The target is a thioredoxin-like fold domain-containing protein from Bacteria.

Target sequence: MALFGKKKEEVKTEPTCACNGSTEVFEAEGCCGSAENTVTSIKVLGAGCKSCHEQYENAKKAVADLGLPVEVEYITDMEKVTAYGVMSMPALVVNEKVVSMGKVLKSAEVIKLFGKLGF

Starting binder, a minibinder of 90 residues: NHMIRGRIELWRLQIKRAKNLGELLERMEEAVGIHLENAKENGYMSPEEIEMYTRVFEVFRKRILKANERGSFTAADDAELEAELKEVLQ

Predicted complex (target, then binder):
């Protein structure tokens, strides 16, 4: 339900990268708000095959190794999986964006991917 | 063979959601290429699984191309798809 509610994610001290850098606050350089400066949700999409389970376990290990305060969901309901628009599984979804599909990433690769995404 | 059955289910559902069958097929082709490359490099699929996956994809590709000529994927297309998949899967 996407009301156009711009709820603003205001942040407190900062960090949003609103526009330009106007940053609003420069200290947090991470610029670009980096799309997000924290991970708020992680999902693995899969139909229960071995590689999908492996991706799920690898994602859980990466989250644990990074100490992230989120739990990885394993989504096997195919209507939900299909709604993300993926054409292949396993797929990894972070903050509701599909960041990988059709590959089984090892936990170290998941960690590297999170770093590339700015988390 | 969970992986192949899951993929068949995913692709049948994506066909039902598709507004443009040609774009759907392009996305499927790209995804198949990525998946096969990863599977071969990492050993996630045996040669027999790779062959079956490829045959399944070709059944979908043929039916989607034919339906795309008409602009829609009908129940008759789905029935023919299912029949061909049964032959491939034996």
């Amino acid at each position: 339900m996407a009301l156009f509610g711009k709820k603003k994610e205001e942040v407190k001290t900062e960090p949003t990268c609103a526009c330009n850098g106007s940053t609003e606050v420069f200290e947090a350089e991470g610029c670009c708000g980096s799309a997000e400066n924290t991970v708020t949700s992680i999902k693995v999409l899969g139909a229960g095959c071995k590689s999908c389970h492996e991706q799920y376990e690898n994602a859980k290990k990466a989250v644990a190794d990074l100490g992230l305060p989120v739990e990885v969901e394993y989504i096997t309901d195919m209507e939900k999986v299909t709604a993300y628009g993926v054409m292949s599984m396993p797929a990894l979804v972070v903050n509701e964006k599909v960041v990988s599909m059709g590959k089984v990433l090892k936990s170290a690769e998941v960690i590297k991917l999170f770093g590339k995404l700015g988390f | 063979n969970h992986m192949i059955r899951g993929r068949i289910e995913l692709w049948r559902l994506q066909i039902k959601r598709a507004k443009n069958l040609g774009e759907l097929l392009e996305r499927m082709e790209e995804a198949v290429g990525i998946h096969l490359e990863n599977a071969k490099e990492n050993g996630y699929m045996s040669p027999e699984e790779i062959e079956m996956y490829t045959r399944v994809f070709e059944v979908f590709r043929k039916r989607i191309l034919k339906a795309n000529e008409r602009g829609s994927f009908t129940a008759a297309d789905d029935a023919e798809l299912e029949a061909e998949l049964k032959e491939v899967l034996q």

Structures and outcomes alike are computed: every change in binding reported here is a predicted one, and none has been measured.

The first variant, made in the starting design, combines two mutations, Arg17Lys/His35Ala. Arg17, on the binder's first helix, rests against the target's Thr82, while His35, on the second helix, makes only slight contact with the target's Ser88, Met89 and Gly102. With Arg17Lys/His35Ala in place, binding to the target is predicted to be weaker than for the starting design, which therefore remains the current lead. Lys17 still lies against Thr82 and gains a hydrogen bond to its backbone; Ala35 keeps a faint contact with Ser88 and Gly102 but none with Met89. The smaller alanine may cost something, but the two mutations are not separated.

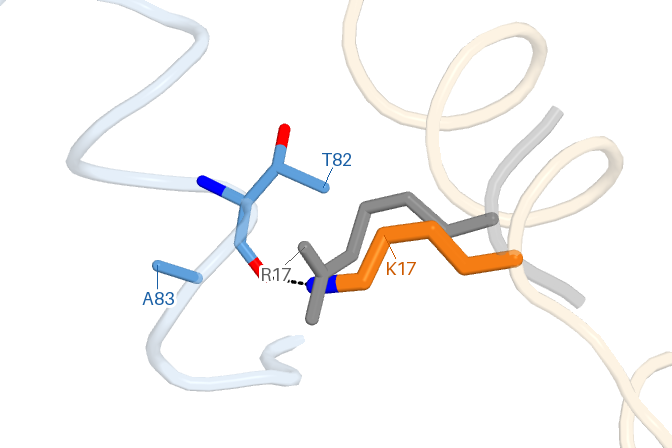
Close-up of Arg17Lys near the target's Thr82 and Ala83, with the old side chain in gray, the new one in orange and the target's residues in blue. Here and below, any dashes link polar atoms that lie close in one sampled model; the description keeps to bonds found in a majority of the models.

The second variant returns to His35 alone and replaces it with another polar residue, His35Gln. The histidine's contacts with the target's Ser88, Met89 and Gly102 are marginal. Engineered into the current lead, the mutation is predicted to preserve binding to the target, and the lead stays unchanged. Gln35 touches the same three residues just as lightly. Elsewhere, the binder's Tyr44 loses its hydrogen bond and its contact with the target's Glu54, with no clear effect on the predicted outcome.

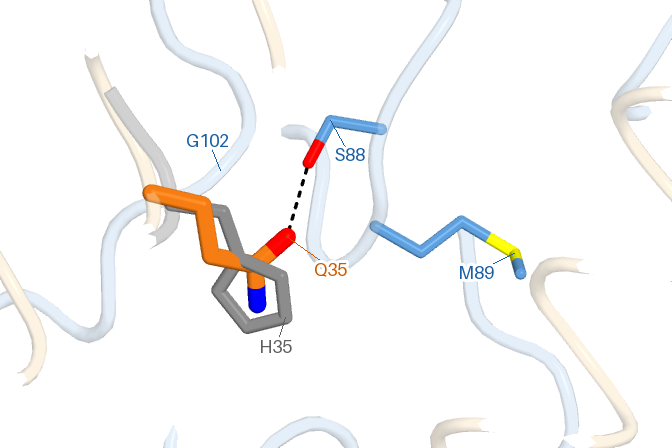
Close-up of His35Gln near the target's Ser88, Met89 and Gly102.

Asn38 sits one helical turn further along the second helix. Its side chain lies against the target's Lys103 and hydrogen-bonds to the backbone of Val104. The mutation is Asn38Asp, which exchanges a neutral amide for a negatively charged carboxylate of similar size. If Asn38Asp is introduced into the binder, binding to the target is predicted to weaken greatly, and the lead is kept. The model settles on no dependable placement of this variant against the target, so there are no new contacts to read and the cause remains open.

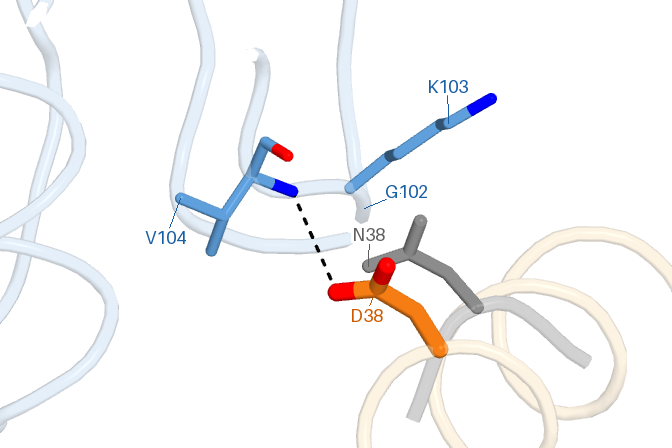
Close-up of Asn38Asp near the target's Gly102, Lys103 and Val104.

Arg27, also on the second helix, hydrogen-bonds to the backbone of the target's Gly85 and lies along Met87. The mutation Arg27Glu reverses its charge. The Arg27Glu variant is likely to bind the target far less avidly than the current lead, which is retained. Again the predicted placement is too uncertain to yield a list of contacts. A plausible reason is that the shorter, acidic glutamate cannot replace what the long, positively charged arginine does beside Gly85 and Met87.

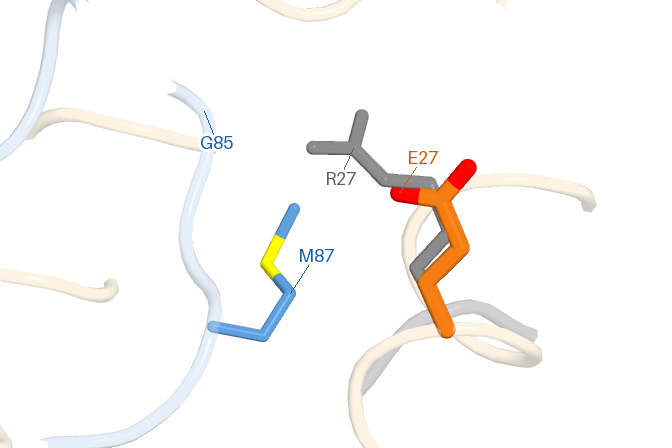
Close-up of Arg27Glu near the target's Gly85 and Met87.

The next variant carries Gln14Glu/Asn38Ala. On the first helix, Gln14 hydrogen-bonds to the backbones of the target's Thr82 and Val86 and rests against Thr82, Gly85 and Met87; Asn38 has the contacts with Lys103 and Val104 already described. Gln14Glu/Asn38Ala yields a binder that, compared to the current lead, is predicted to grip the target much less firmly, so the lead stands. No reliable pose emerges. Alanine cannot make the side-chain hydrogen bond that Asn38 makes, and glutamate brings a charge to position 14, but this double variant cannot apportion the loss between them.

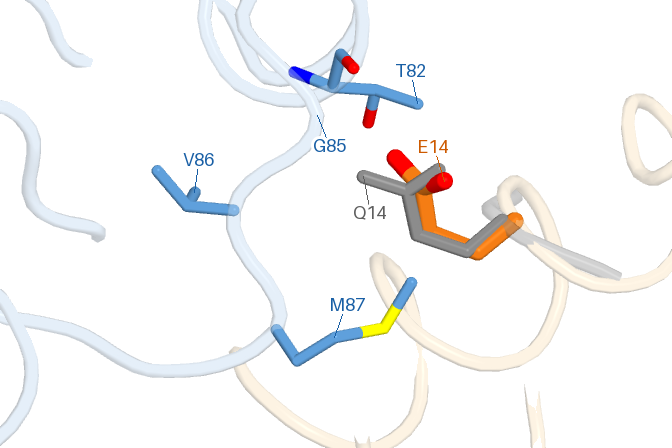
Close-up of Gln14Glu, with the variant laid onto the earlier design's pose, near the target's Thr82, Gly85, Val86 and Met87.

Tyr44 lies in the loop after the second helix, where it hydrogen-bonds to the target's Glu54 and touches both Glu54 and Val104. The mutation Tyr44Leu removes the ring and its hydroxyl group. With Tyr44Leu in place, binding to the target is predicted to be about the same as for the current lead, which does not change. Leu44 keeps the contact with Val104 and gives up those with Glu54, while the binder's His35 gains a hydrogen bond to the target's Ser88. The nonpolar contact with Val104 may be enough at this position.

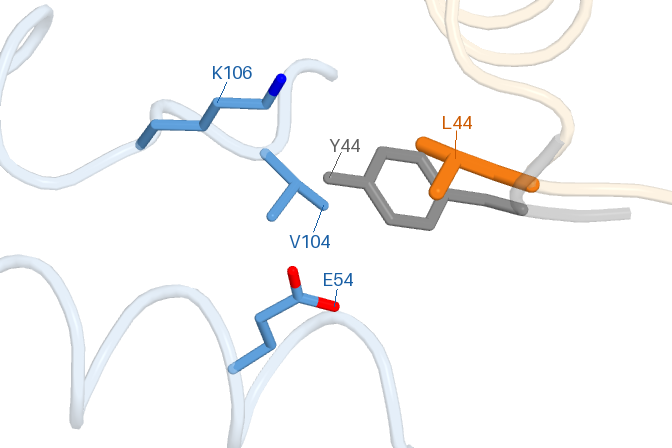
Close-up of Tyr44Leu near the target's Glu54, Val104 and Lys106.

Near the start of the first helix, Arg7 hydrogen-bonds to the side chain of the target's Ser88 and to the backbone of Met89, and also rests against Ser88. The mutation Arg7Gln keeps a polar side chain but shortens it and removes its charge. Engineered into the current lead, Arg7Gln is predicted to tighten binding to the target, and the variant becomes the new lead. Gln7 hydrogen-bonds to the backbone of Met87 and stays against Ser88. The binder's His35 now lies against Gly102, whereas Tyr44 loses its contacts with Glu54. A neutral amide possibly suits this uncharged stretch better than arginine does.

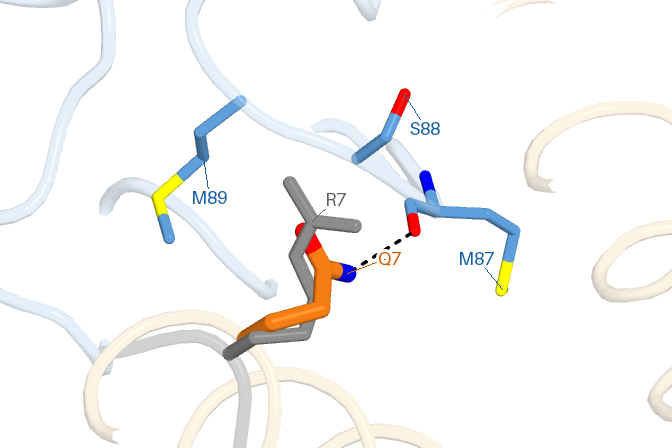
Close-up of Arg7Gln near the target's Met87, Ser88 and Met89.

Two mutations already tried singly in the starting design are now combined in the new lead: His35Gln/Asn38Asp. Here His35 rests against the target's Gly102, and Asn38 lies against Lys103 and hydrogen-bonds to the backbone of Val104. If His35Gln/Asn38Asp is introduced into the binder, binding to the target is predicted to improve, and this variant becomes the current lead. Gln35 keeps Gly102 and adds a hydrogen bond to the backbone of Met89; Asp38 reproduces both contacts of the asparagine. The added bond may contribute, but the pair is not separated in this background, and the contacts do not explain why Asp38 is acceptable here after faring so poorly alone in the starting design.

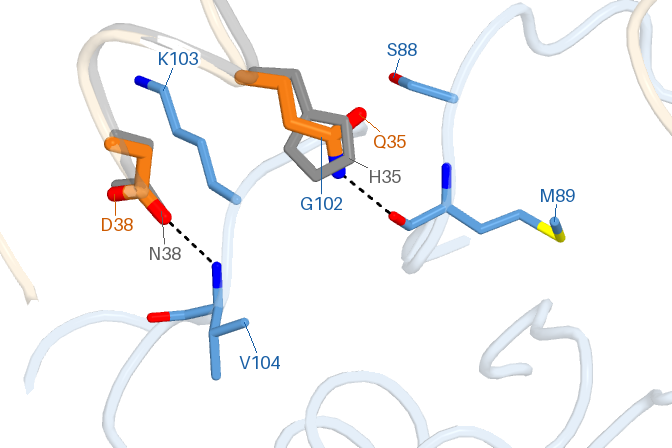
Close-up of Asn38Asp and His35Gln near the target's Ser88, Met89, Gly102, Lys103 and Val104.

Glu58 lies on the binder's third helix and has no steady contact with the target. The mutation Glu58Gln removes its negative charge at nearly constant size. The Glu58Gln variant is likely to bind the target about as well as the current lead, which is carried forward unchanged. Gln58 makes no steady contact either, which fits a position that takes no direct part in the interface.

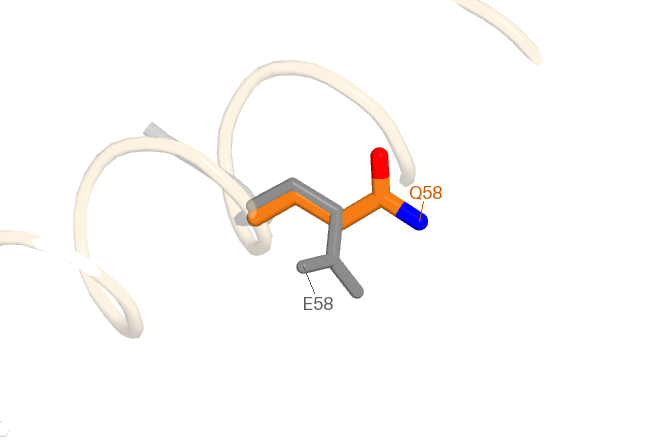
Close-up of Glu58Gln, with no target residue close enough to be drawn.

Glu9, on the first helix, rests against the target's Met78. The mutation Glu9Lys reverses its charge. Glu9Lys yields a binder that, compared to the current lead, is predicted to grip the target just as firmly, and the lead is kept. Lys9 still lies against Met78. Since methionine is uncharged, the sign of the charge on its neighbor may matter little.

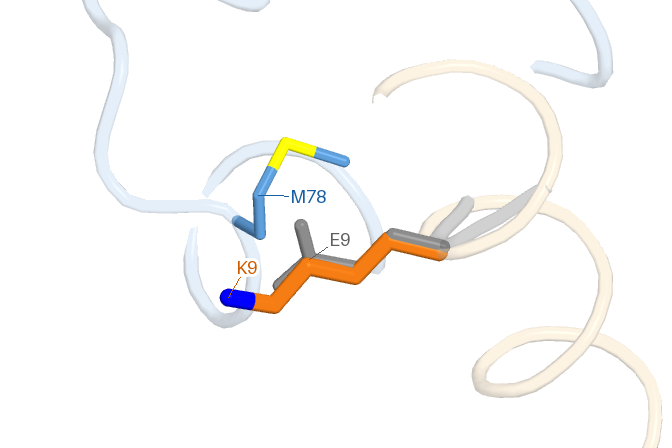
Close-up of Glu9Lys near the target's Met78.

Leu10 has some of the broadest contacts in the binder: from the first helix it reaches the target's Met78, Thr82, Val86, Met87, Ser88 and Met89. The mutation Leu10Trp puts a much larger aromatic side chain in its place. With Leu10Trp in place, binding to the target is predicted to be far weaker than for the current lead, which stays. The model gives no trustworthy pose for the variant. Tryptophan is probably too bulky for the space that leucine occupies.

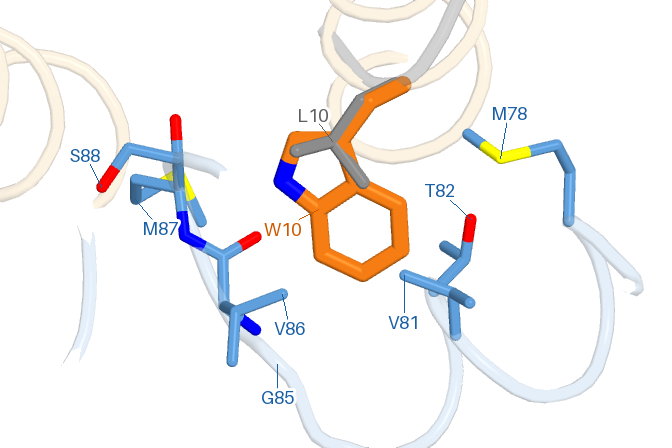
Close-up of Leu10Trp, with the variant laid onto the earlier design's pose, near the target's Met78, Val81, Thr82, Gly85, Val86, Met87 and Ser88.

His2, at the start of the first helix, hydrogen-bonds in the current lead to the backbone of the target's Ala47 and rests against Cys49. The mutation is His2Glu. Engineered into the current lead, it is predicted to loosen binding to the target, and the lead is unchanged. Glu2 retains only slight contact with Gly48, Cys49 and Lys50, and the hydrogen bond to Ala47 is gone. The acidic side chain seems a poor substitute for histidine here, even with a lysine of the target nearby.

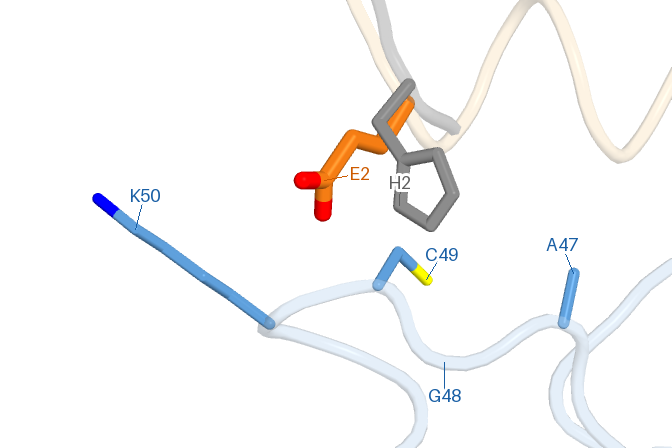
Close-up of His2Glu near the target's Ala47, Gly48, Cys49 and Lys50.

The next variant changes two neighboring nonpolar residues of the first helix, Leu10Met/Leu13Phe. Leu10 has the wide set of contacts given above, and Leu13 lies against the target's Met78 and Thr82. If Leu10Met/Leu13Phe is introduced into the binder, binding to the target is predicted to weaken greatly, so the lead remains. Met10 loses Thr82, while Phe13 adds Glu79 to its contacts. The binder's Gln7 gains a hydrogen bond to the backbone of Met89, but His2 loses its bond to Ala47 and Gln14 its contact with Gly85. The altered shapes may disturb the fit of the helix, though neither mutation can be singled out.

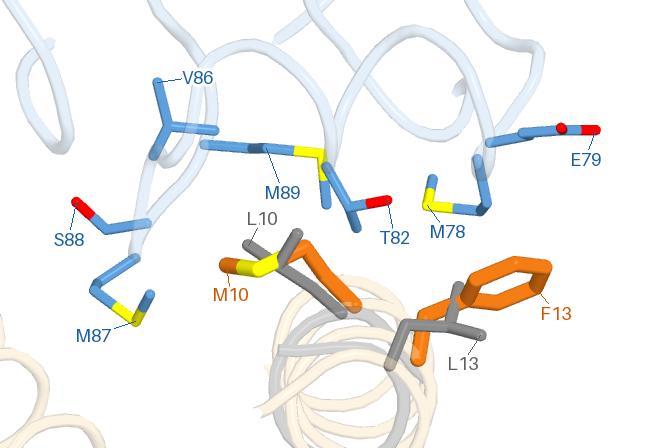
Close-up of Leu10Met and Leu13Phe near the target's Met78, Glu79, Thr82, Val86, Met87, Ser88 and Met89.

Gln14Glu is now tested by itself. In the current lead, Gln14 still hydrogen-bonds to the backbones of the target's Thr82 and Val86 and rests against Thr82, Gly85 and Met87. The Gln14Glu variant is likely to bind the target far less avidly than the current lead, which is retained. Glu14 hydrogen-bonds to the side chain of Thr82 and touches Met87, but both backbone hydrogen bonds disappear. The binder's His2 also loses its bond to Ala47, and Met28 its contact with Met87. The negative charge is the likely culprit, since the two side chains are nearly the same size.

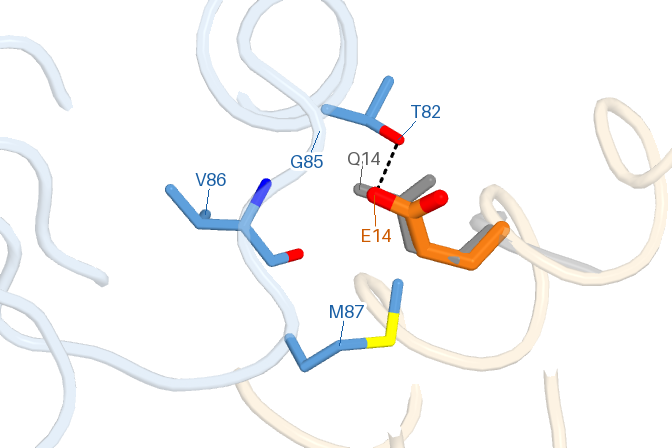
Close-up of Gln14Glu near the target's Thr82, Gly85, Val86 and Met87.

The same position is changed again in Gln14Leu/Tyr44His. Gln14 has the contacts just listed, and Tyr44 now touches only the target's Val104. Gln14Leu/Tyr44His yields a binder that, compared to the current lead, is predicted to grip the target less firmly, and the lead is kept. Leu14 rests against Thr82 and Met87 but, being nonpolar, makes no hydrogen bond; His44 keeps Val104. The same contacts of His2 and Met28 are lost as with Gln14Glu. The missing hydrogen bonds at position 14 offer a likely reason, although a share from Tyr44His cannot be excluded.

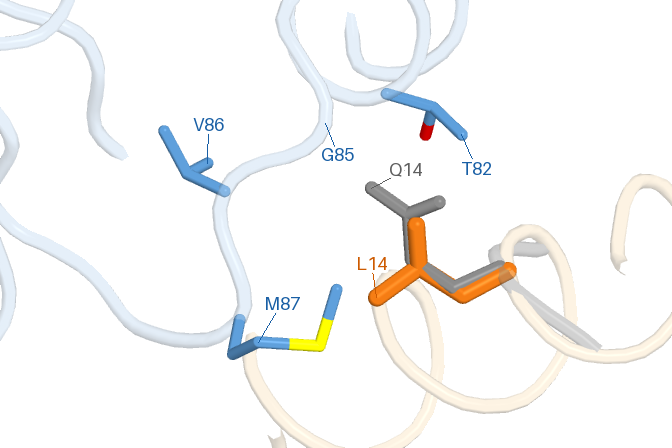
Close-up of Gln14Leu near the target's Thr82, Gly85, Val86 and Met87.

Asn42, towards the end of the second helix, makes only slight contact with the target's Lys106. The mutation Asn42Lys introduces a longer, positively charged side chain. With Asn42Lys in place, binding to the target is predicted to be stronger than for the current lead, and the variant replaces it. Lys42 hydrogen-bonds to the backbone of Val104 and forms a salt bridge with Glu109. The attraction between opposite charges probably accounts for much of the gain.

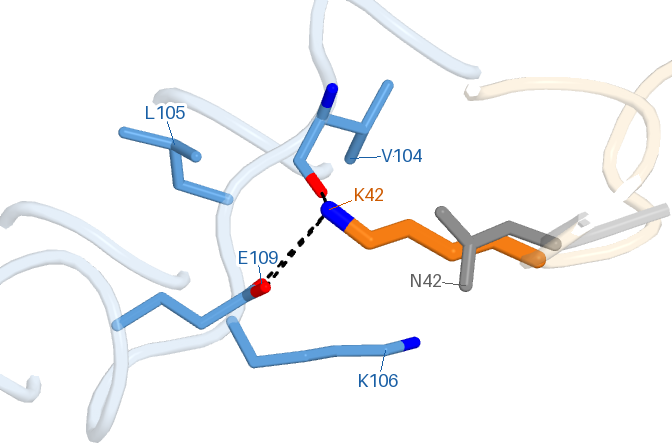
Close-up of Asn42Lys near the target's Val104, Leu105, Lys106 and Glu109.

The last variant, Leu10Phe, again places an aromatic residue at position 10, where leucine touches the target's Met78, Thr82, Val86, Met87, Ser88 and Met89. Engineered into the current lead, Leu10Phe is predicted to loosen binding to the target severely, and the lead stands. Phe10 keeps all six contacts and adds Val81, yet His2 loses Cys49, Glu9 loses Met78, and Gln14 loses its hydrogen bond to the backbone of Thr82. The bulkier ring may fit only at the expense of its neighbors.

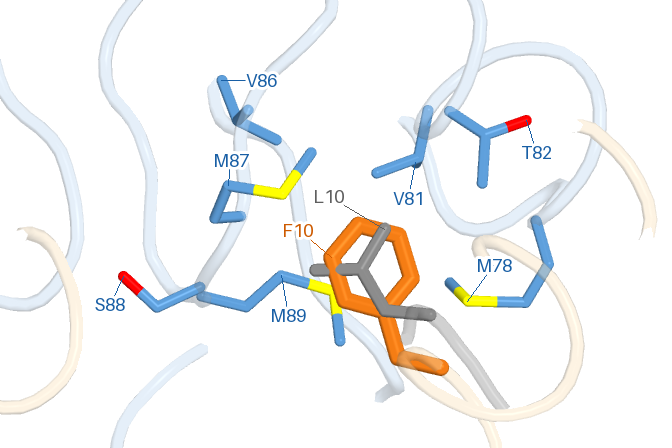
Close-up of Leu10Phe near the target's Met78, Val81, Thr82, Val86, Met87, Ser88 and Met89.

The best design overall is thus the Asn42Lys variant, which carries Arg7Gln, His35Gln, Asn38Asp and Asn42Lys and is predicted to bind far more strongly than the starting design.

Final binder: NHMIRGQIELWRLQIKRAKNLGELLERMEEAVGIQLEDAKEKGYMSPEEIEMYTRVFEVFRKRILKANERGSFTAADDAELEAELKEVLQ

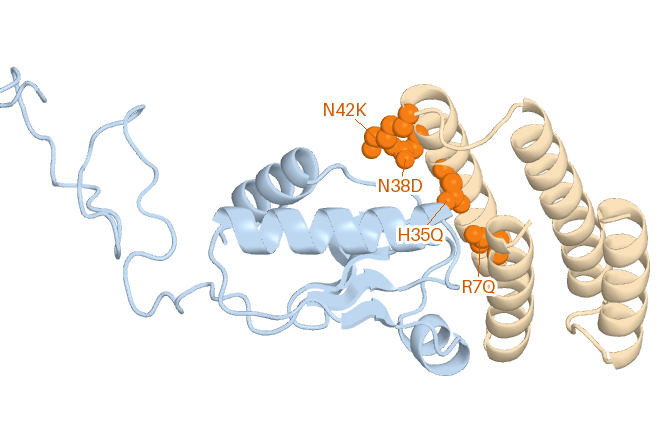
The whole final complex, with the target in pale blue, the binder in pale orange and the side chains that differ from the start as orange spheres.

Taken together, the predictions favor a binder whose first two helices cover the target's segment from Met78 to Met89 and reach the loop from Gly102 to Leu105. At the center of the first helix, position 10 calls for leucine: tryptophan and phenylalanine are both predicted to be highly damaging, and methionine fares no better, though it was tried only together with Leu13Phe. Position 14 calls for a neutral side chain able to hydrogen-bond, as glutamine does with the backbones of Thr82 and Val86. Glutamate there is predicted to be very costly even alone, and leucine also appears unfavorable, with the reservation that it came with Tyr44His. Position 7 favors glutamine over arginine, and position 2 histidine over glutamate.

On the second helix, arginine at position 27 is worth keeping beside Gly85 and Met87, and a reversed charge there is to be avoided. Lysine at position 42 is favored because it can pair with the target's Glu109. Positions 35 and 38 need more caution. Glutamine and aspartate are favored there as a pair in the improved background, but in the starting design the glutamine alone changes little and the aspartate alone is strongly unfavorable, so a mutation rejected once may merit another test after its surroundings change.

Other positions are more permissive. Position 9 accepts either charge against Met78, position 44 accepts leucine in place of tyrosine, and position 58 lies away from the interface. The broader lesson is that added contacts do not guarantee a better prediction: Phe10 touches more of the target than Leu10 does and still ranks far below it. What the predictions reward is a side chain of the right size, with polarity and charge matched to the target residues it meets.